Scientist: The target is a phage tail assembly chaperone-like domain-containing protein from Sphingomonadales: MALFFSASICGFFDDGVHSVIPSDAREITRARHAELMDSASAGMLIAANENGDPVALEPPPPDDAELRRRLRAERDRLLAASDFTQLPDSPLTDELRADWAAYRQALRDLPETVTDPAAVEWPVAPA

The starting design is a 65-residue minibinder: SLELYEELEDYIYENIMDKEDYPEIDVQILSYWRVGGSRVADVKVIWYDEDDGEWKSEEYDIELD

Modelled complex:
């Protein structure tokens, strides 16, 4: 079984798994693939160089607008994940329900109060 | 890491795409960040569409625990 990288797709393929492999794909070692996957998990971008080989590149830093978009997206996810605490028949004590409500209000306020979207201090969910 | 890619593929097959219909996806991380104890990835999922004879892609935002 061999691993391949396709520059046109910018993707990795295993001929023991994938029935179709792009015609421009070039073989890579499993060790190189693991290095690249570690790099990507650390925040690097995988791209093709001029020879069609995979490399890990430093991504451009996100701008202020992108950081604020990510902030709002993550805030919305945390609100959705805590919606159950606000149901009328929730088994929470009144005190814990109030703590969750305060947490959720801090989440709603966060986009308007954050001064540095690259260094957001997130509210901590109640225990 | 290979573990992160496996987690993302598992998530996609559990929540987004039916593995019986899309058995051979490739997952590419476009961005990855951590916030509030969550891990968040923007991913591009790529597959070969045999009916159309084309490579297809879709992008998703994924939250992992």
């Amino acid at each position: 079984m061999a691993l391949f990288f396709s520059a046109s797709i910018c993707g990795f393929f295993d001929d023991g798994v994938h029935s179709v492999i792009p015609s421009d794909a070039r073989e890579i070692t499993r060790a190189r693939h693991a290095e690249l996957m570690d790099s990507a998990s650390a925040g690097m971008l995988i791209a093709a160089n001029e020879n069609g080989d995979p490399v890990a590149l430093e991504p451009p830093p996100p701008d202020d607008a992108e950081l604020r978009r990510r902030l709002r997206a993550e805030r919305d996810r945390l609100l959705a994940a805590s919606d159950f605490t606000q149901l009328p028949d929730s088994p929470l004590t009144d005190e814990l329900r109030a703590d969750w409500a305060a947490y959720r209000q801090a989440l709603r306020d966060l986009p308007e109060t954050v001064t540095d979207p690259a260094a957001v201090e997130w509210p901590v969910a109640p225990a | 890491s290979l573990e992160l890619y496996e987690e993302l593929e598992d998530y996609i097959y559990e929540n987004i795409m039916d593995k019986e219909d899309y058995p051979e996806i490739d997952v590419q991380i476009l961005s990855y960040w951590r916030v509030g104890g969550s891990r968040v990835a923007d991913v591009k999922v790529i597959w070969y569409d045999e009916d159309d004879g084309e490579w297809k892609s879709e992008e998703y935002d994924i939250e992992l625990d």

Where do they meet?

Colleague: Every structure and binding effect here is predicted by computer rather than measured. The binder's N-terminus and first helix rest against target helix residues M37, A40 and S41. Binder E24 meets target H18 and S19, while binder I46, Y48 and W55 cover a hydrophobic patch formed by target I9, F13, V20, I21 and P22. Other binder strand residues face the target's charged E66, R69, R70 and E74.

Scientist: The first candidate has S1M and D42Y. What do those replace?

Colleague: Binder S1 hydrogen-bonds through its backbone to target M37 and S41. D42, on strand 2, forms a salt bridge with target R69, close to the like-charged E66. The pair is predicted to diminish binding greatly, with no reliable docking. Either substitution could be responsible, and the starting design remains the incumbent, our best so far.

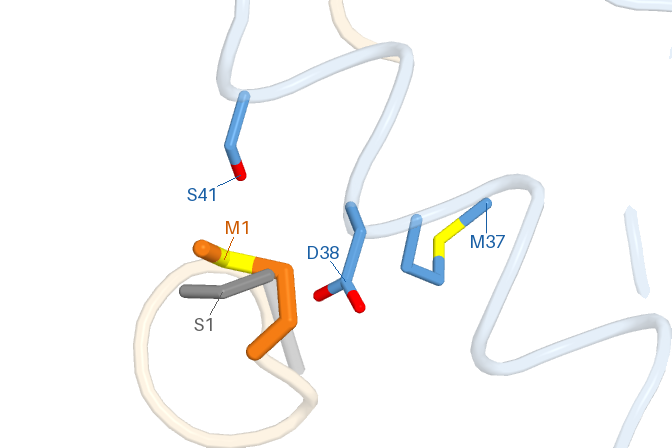
Binder S1M near target M37, D38 and S41, with the old side chain gray, the new one orange and target residues blue. Throughout, dashed lines are the polar contacts of just the one model drawn; the text goes by what most predictions agree on, which may be fewer bonds.

Scientist: What about L30A with Y48F?

Colleague: L30, on strand 1, grazes target L45, and Y48, on strand 2, leans on target V20. This candidate is expected to hurt and is dropped. Both contacts persist, so they don't explain the loss.

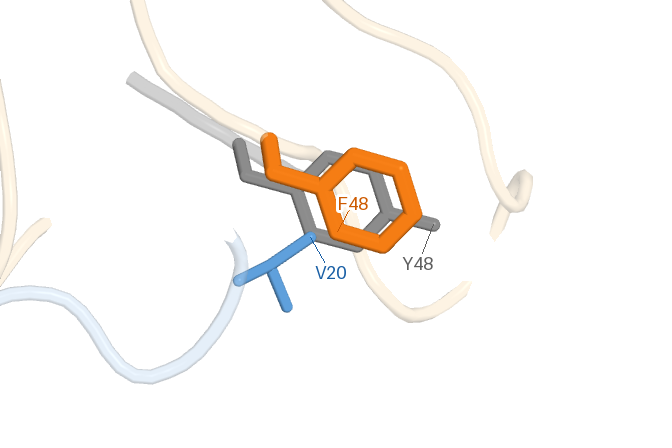
Binder Y48F beside target V20.

Scientist: And S1K alone?

Colleague: That replaces the serine whose backbone holds target M37 and S41. A large loss of binding is predicted, and the binder has no dependable placement. Although those bonds use the backbone, the side chain seems to matter, perhaps because a long one cannot fit the same arrangement.

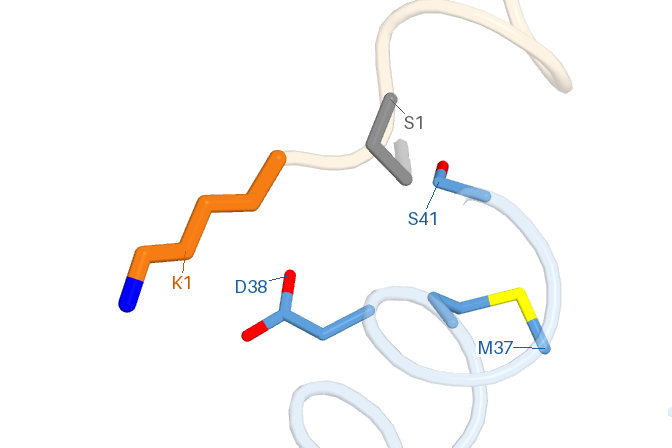
Binder S1K near target M37, D38 and S41.

Scientist: How does E24V with E63Q fare?

Colleague: Loop residue E24 lies against target H18 and S19, hydrogen-bonding to the side chain and backbone of S19. E63, on strand 3, has no steady partner. The substitutions are predicted to diminish binding, leaving the bound arrangement uncertain. Valine's side chain cannot make those hydrogen bonds, a plausible cause, though it isn't tested alone.

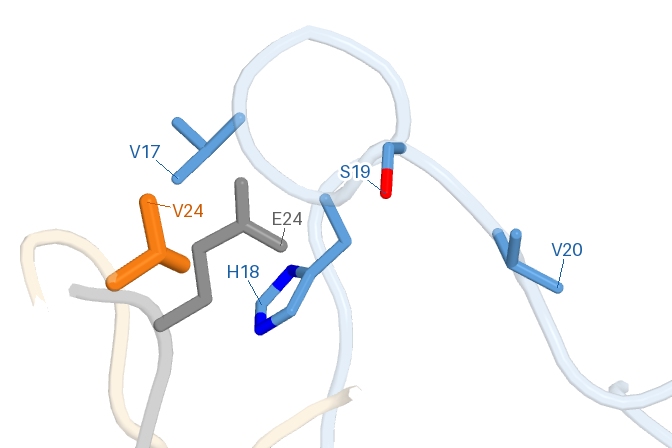
Binder E24V beside target V17, H18, S19 and V20.

Scientist: What happens with W33Y and G36N?

Colleague: W33, on strand 1, rests against target R70, and loop residue G36 has no lasting contact. This pair is expected to help, and it becomes the incumbent. Y33 keeps the R70 contact, while N36 hydrogen-bonds to target E74 and nestles against it and W122. Binder E63 also gains a salt bridge with target R77. Engaging more of this charged surface may explain the gain, but the substitutions share the credit.

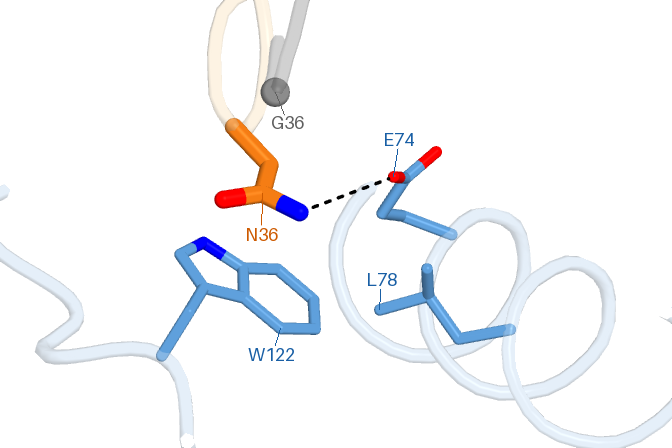
Binder G36N with target E74, L78 and W122.

Scientist: On that incumbent, what do Y33F and E63D do?

Colleague: Y33 touches target R70, and E63 pairs with target R77 while sitting near the negative E74. Predicted binding is about the same, so the incumbent stays. F33 still meets R70. D63 touches R77 without the salt bridge or the close approach to E74, and binder S38 gains hydrogen bonds to both. These changes may offset one another.

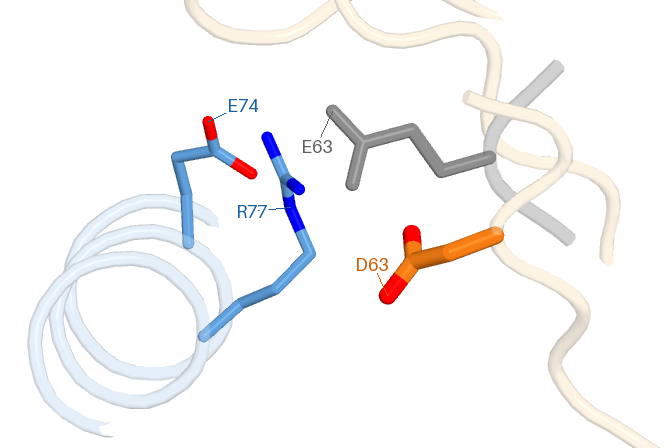
Binder E63D near target E74 and R77.

Scientist: Suppose we combine L2F and E63A?

Colleague: L2, in the first helix, contacts target M37, and E63 has its bridge to target R77. Binding is expected to be essentially unchanged, and neither substitution is kept. F2 reaches target H33 as well as M37, the binder's S1 backbone gains a bond to target D38, and A63 still touches R77. The salt bridge may be dispensable, or the new contacts may compensate.

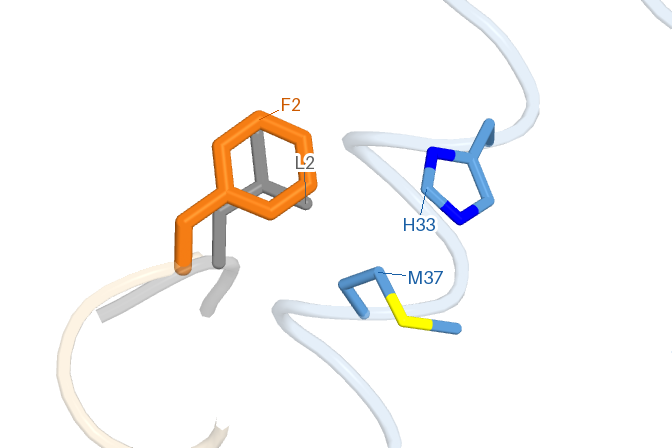
Binder L2F beside target H33 and M37.

Scientist: What about N36F with D61L?

Colleague: N36 hydrogen-bonds to target E74 and touches W122, while D61, on strand 3, forms a salt bridge with target R69. The combination is expected to hurt. F36 still lies against E74 and W122 but loses the hydrogen bond, and L61 only brushes target R69 and A73. Binder V35 also loses contact with W122. Hydrophobic replacements probably leave the charged partners less well satisfied.

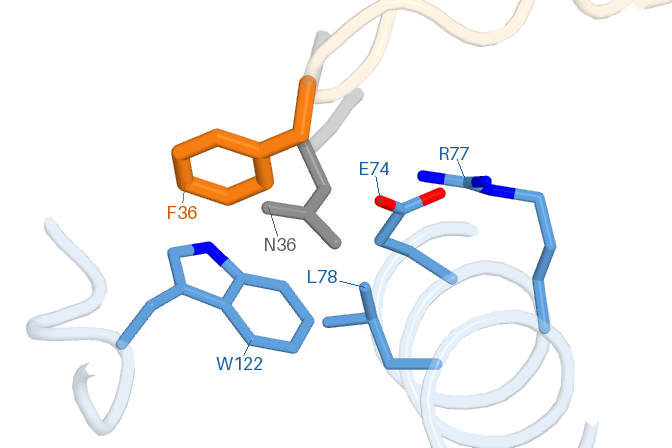
Binder N36F with target E74, R77, L78 and W122.

Scientist: And E24K with Y48Q?

Colleague: E24 bonds to target S19, and Y48 covers target V20. Together the substitutions are predicted to diminish binding sharply, and no trustworthy complex emerges. Lysine cannot accept hydrogen bonds as glutamate does, and glutamine offers less hydrophobic surface than a ring, so both holds on this target loop may suffer.

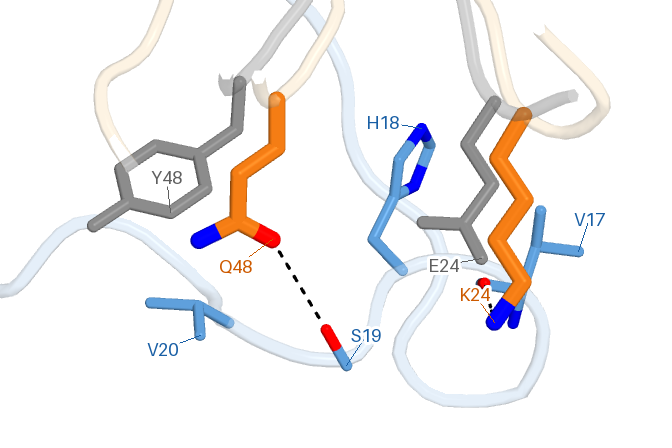
Binder E24K and Y48Q near target V17, H18, S19 and V20.

Scientist: What comes of S31T and Y33P?

Colleague: Both sit on strand 1, where S31 skims target R70 and Y33 presses against it. This candidate is expected to hurt badly, with no settled binding position. Proline removes the aromatic ring and a backbone hydrogen-bond donor, so it may distort the strand, although T31 could contribute.

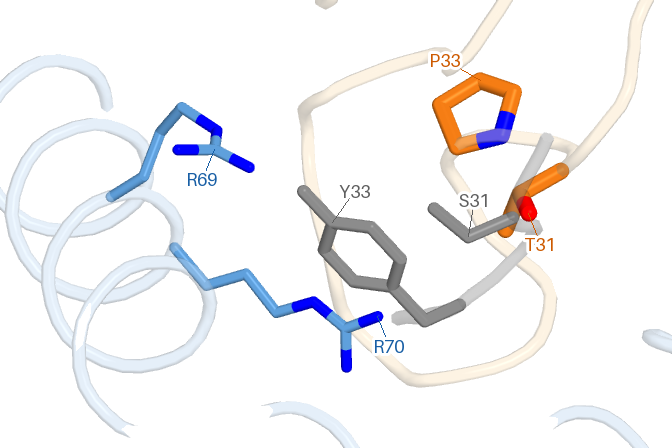
Binder S31T and Y33P beside target R69 and R70.

Scientist: How about S1M paired with Y5I?

Colleague: S1 bonds to target M37 and S41, while helix residue Y5 covers target M37 and A40. The prediction is a steep drop in binding, without a reliable structure to inspect. That fits the earlier trouble with longer residues at position 1, so the separate cost of losing Y5 is unknown.

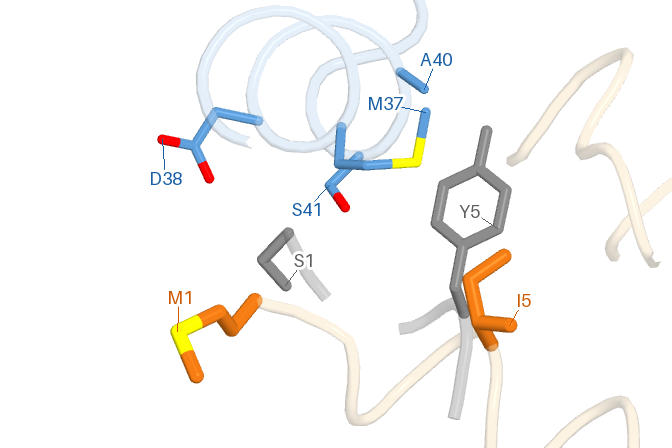
Binder S1M and Y5I with target M37, D38, A40 and S41.

Scientist: What if L2A accompanies N36G?

Colleague: L2 touches target M37, and N36 engages target E74 and W122. Trimming both is predicted to diminish binding severely, and the docking becomes uncertain. The starting design docks with G36, so the shortened helix residue, or weakening two separate patches at once, may matter here.

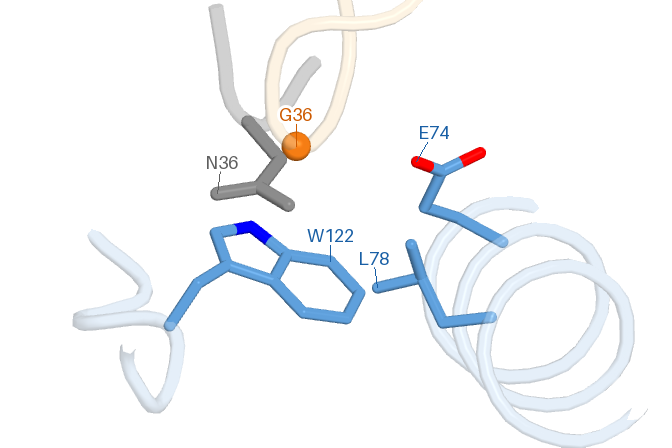
Binder N36G near target E74, L78 and W122.

Scientist: And S1H by itself?

Colleague: Again the serine's backbone starts out bonded to target M37 and S41. Histidine is expected to hurt greatly. H1 loses both bonds and merely grazes target D38, while binder Q28 loses its hydrogen bond to the backbone of target C10. As with lysine and methionine, extra bulk may dislodge the terminus.

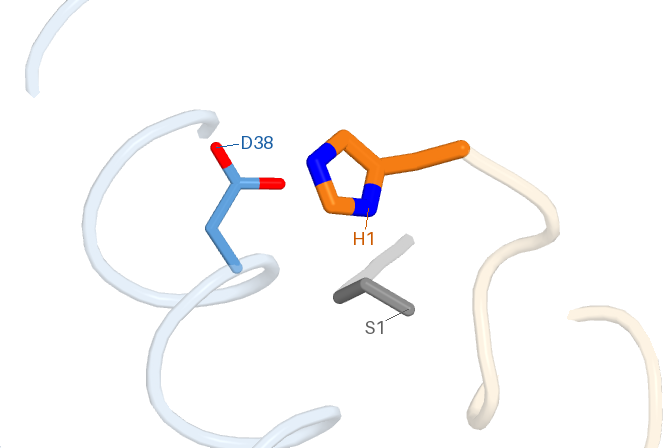
Binder S1H near target D38, with the old binder laid onto the new pose.

Scientist: What do I46Y and W55K do?

Colleague: I46, on strand 2, contacts target I9, and W55, on strand 3, spans target I9, F13, V20 and P22. Predicted binding falls far below the incumbent's, with no convincing placement. Lysine likely suits this hydrophobic patch poorly, and tyrosine may crowd it, but their effects aren't separated.

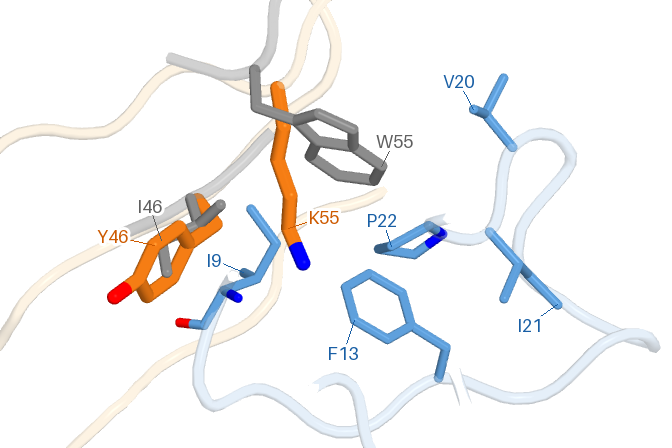
Binder W55K and I46Y, laid onto the earlier design's pose, with target I9, F13, V20, I21 and P22.

Scientist: How does Q28M with E63S fare?

Colleague: Q28, on strand 1, hydrogen-bonds to the backbones of target I9 and C10. E63 bridges to target R77, near E74. This pair is predicted to boost binding and is carried forward. M28 settles against target G11, F12 and I46, S63 hydrogen-bonds to R77, and binder K44 picks up the I9 backbone. Added hydrophobic contact and less repulsion from E74 could both contribute.

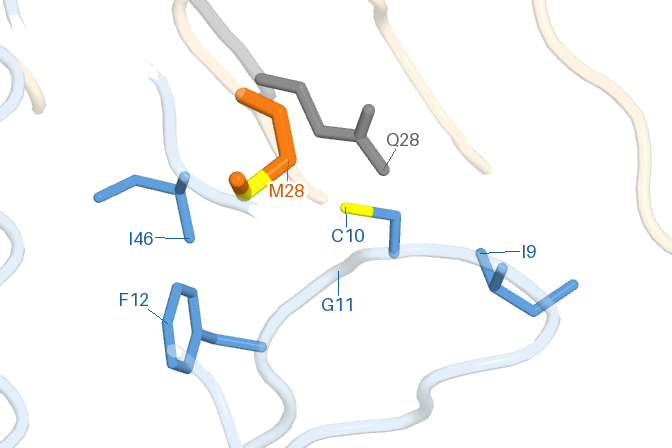
Binder Q28M with target I9, C10, G11, F12 and I46.

Scientist: What about D26S on that incumbent?

Colleague: D26, on strand 1, hydrogen-bonds to the backbone of target F12. The substitution is expected to help, and it is kept. S26 preserves that bond and adds contact with target F13. Elsewhere, binder I25 gains a backbone hydrogen bond to target H18, binder M28 reaches target C10, and binder I46 reaches F13. A small, neutral side chain probably lets the strand sit closer to this hydrophobic surface.

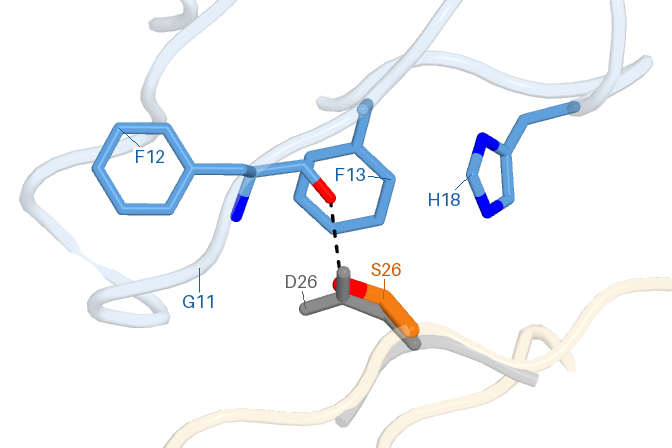
Binder D26S beside target G11, F12, F13 and H18.

Scientist: Which design comes out best overall?

Colleague: The one carrying D26S, Q28M, W33Y, G36N and E63S, with a confidently modelled interface and far better predicted binding than the start: SLELYEELEDYIYENIMDKEDYPEISVMILSYYRVNGSRVADVKVIWYDEDDGEWKSEEYDISLD

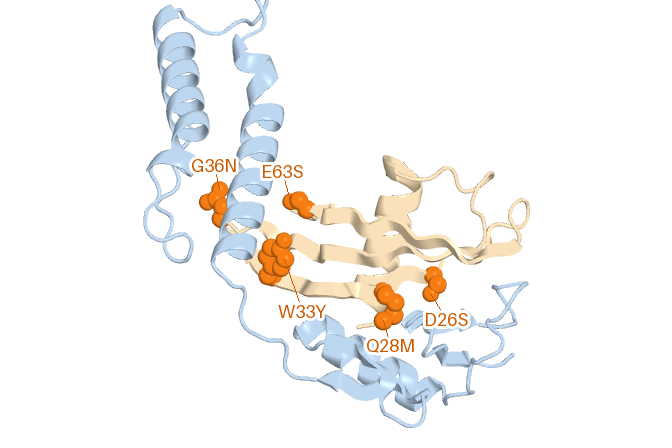
The final complex, with the target pale blue, the binder pale orange and side chains that differ from the start as orange spheres.

Scientist: So what does this target want from a binder?

Colleague: The predictions favor a small serine at binder position 1, with L2 and Y5 alongside it against the target's M37 helix. They favor a hydrogen-bond acceptor, E24, facing target S19. Along the target's C10 to F13 strand, they prefer small, neutral S26 and hydrophobic M28, with binder I46, Y48 and W55 covering the adjoining nonpolar patch.

On the charged helix, the favored binder has an aromatic residue at 33 against target R70, N36 by target E74 and W122, and acidic D42 and D61 paired with target R69. Position 63 seems tolerant and needs no negative charge. The hydrogen bonds from N36 and S63 are absent in the final model, though both residues stay in contact, so those bonds may not be essential.

The clearest thing to avoid is bulk at position 1. The predictions also disfavor proline at 33, lysine at 55, valine or lysine at 24, and hydrophobic replacements at 36 and 61, though those warnings all come from paired substitutions.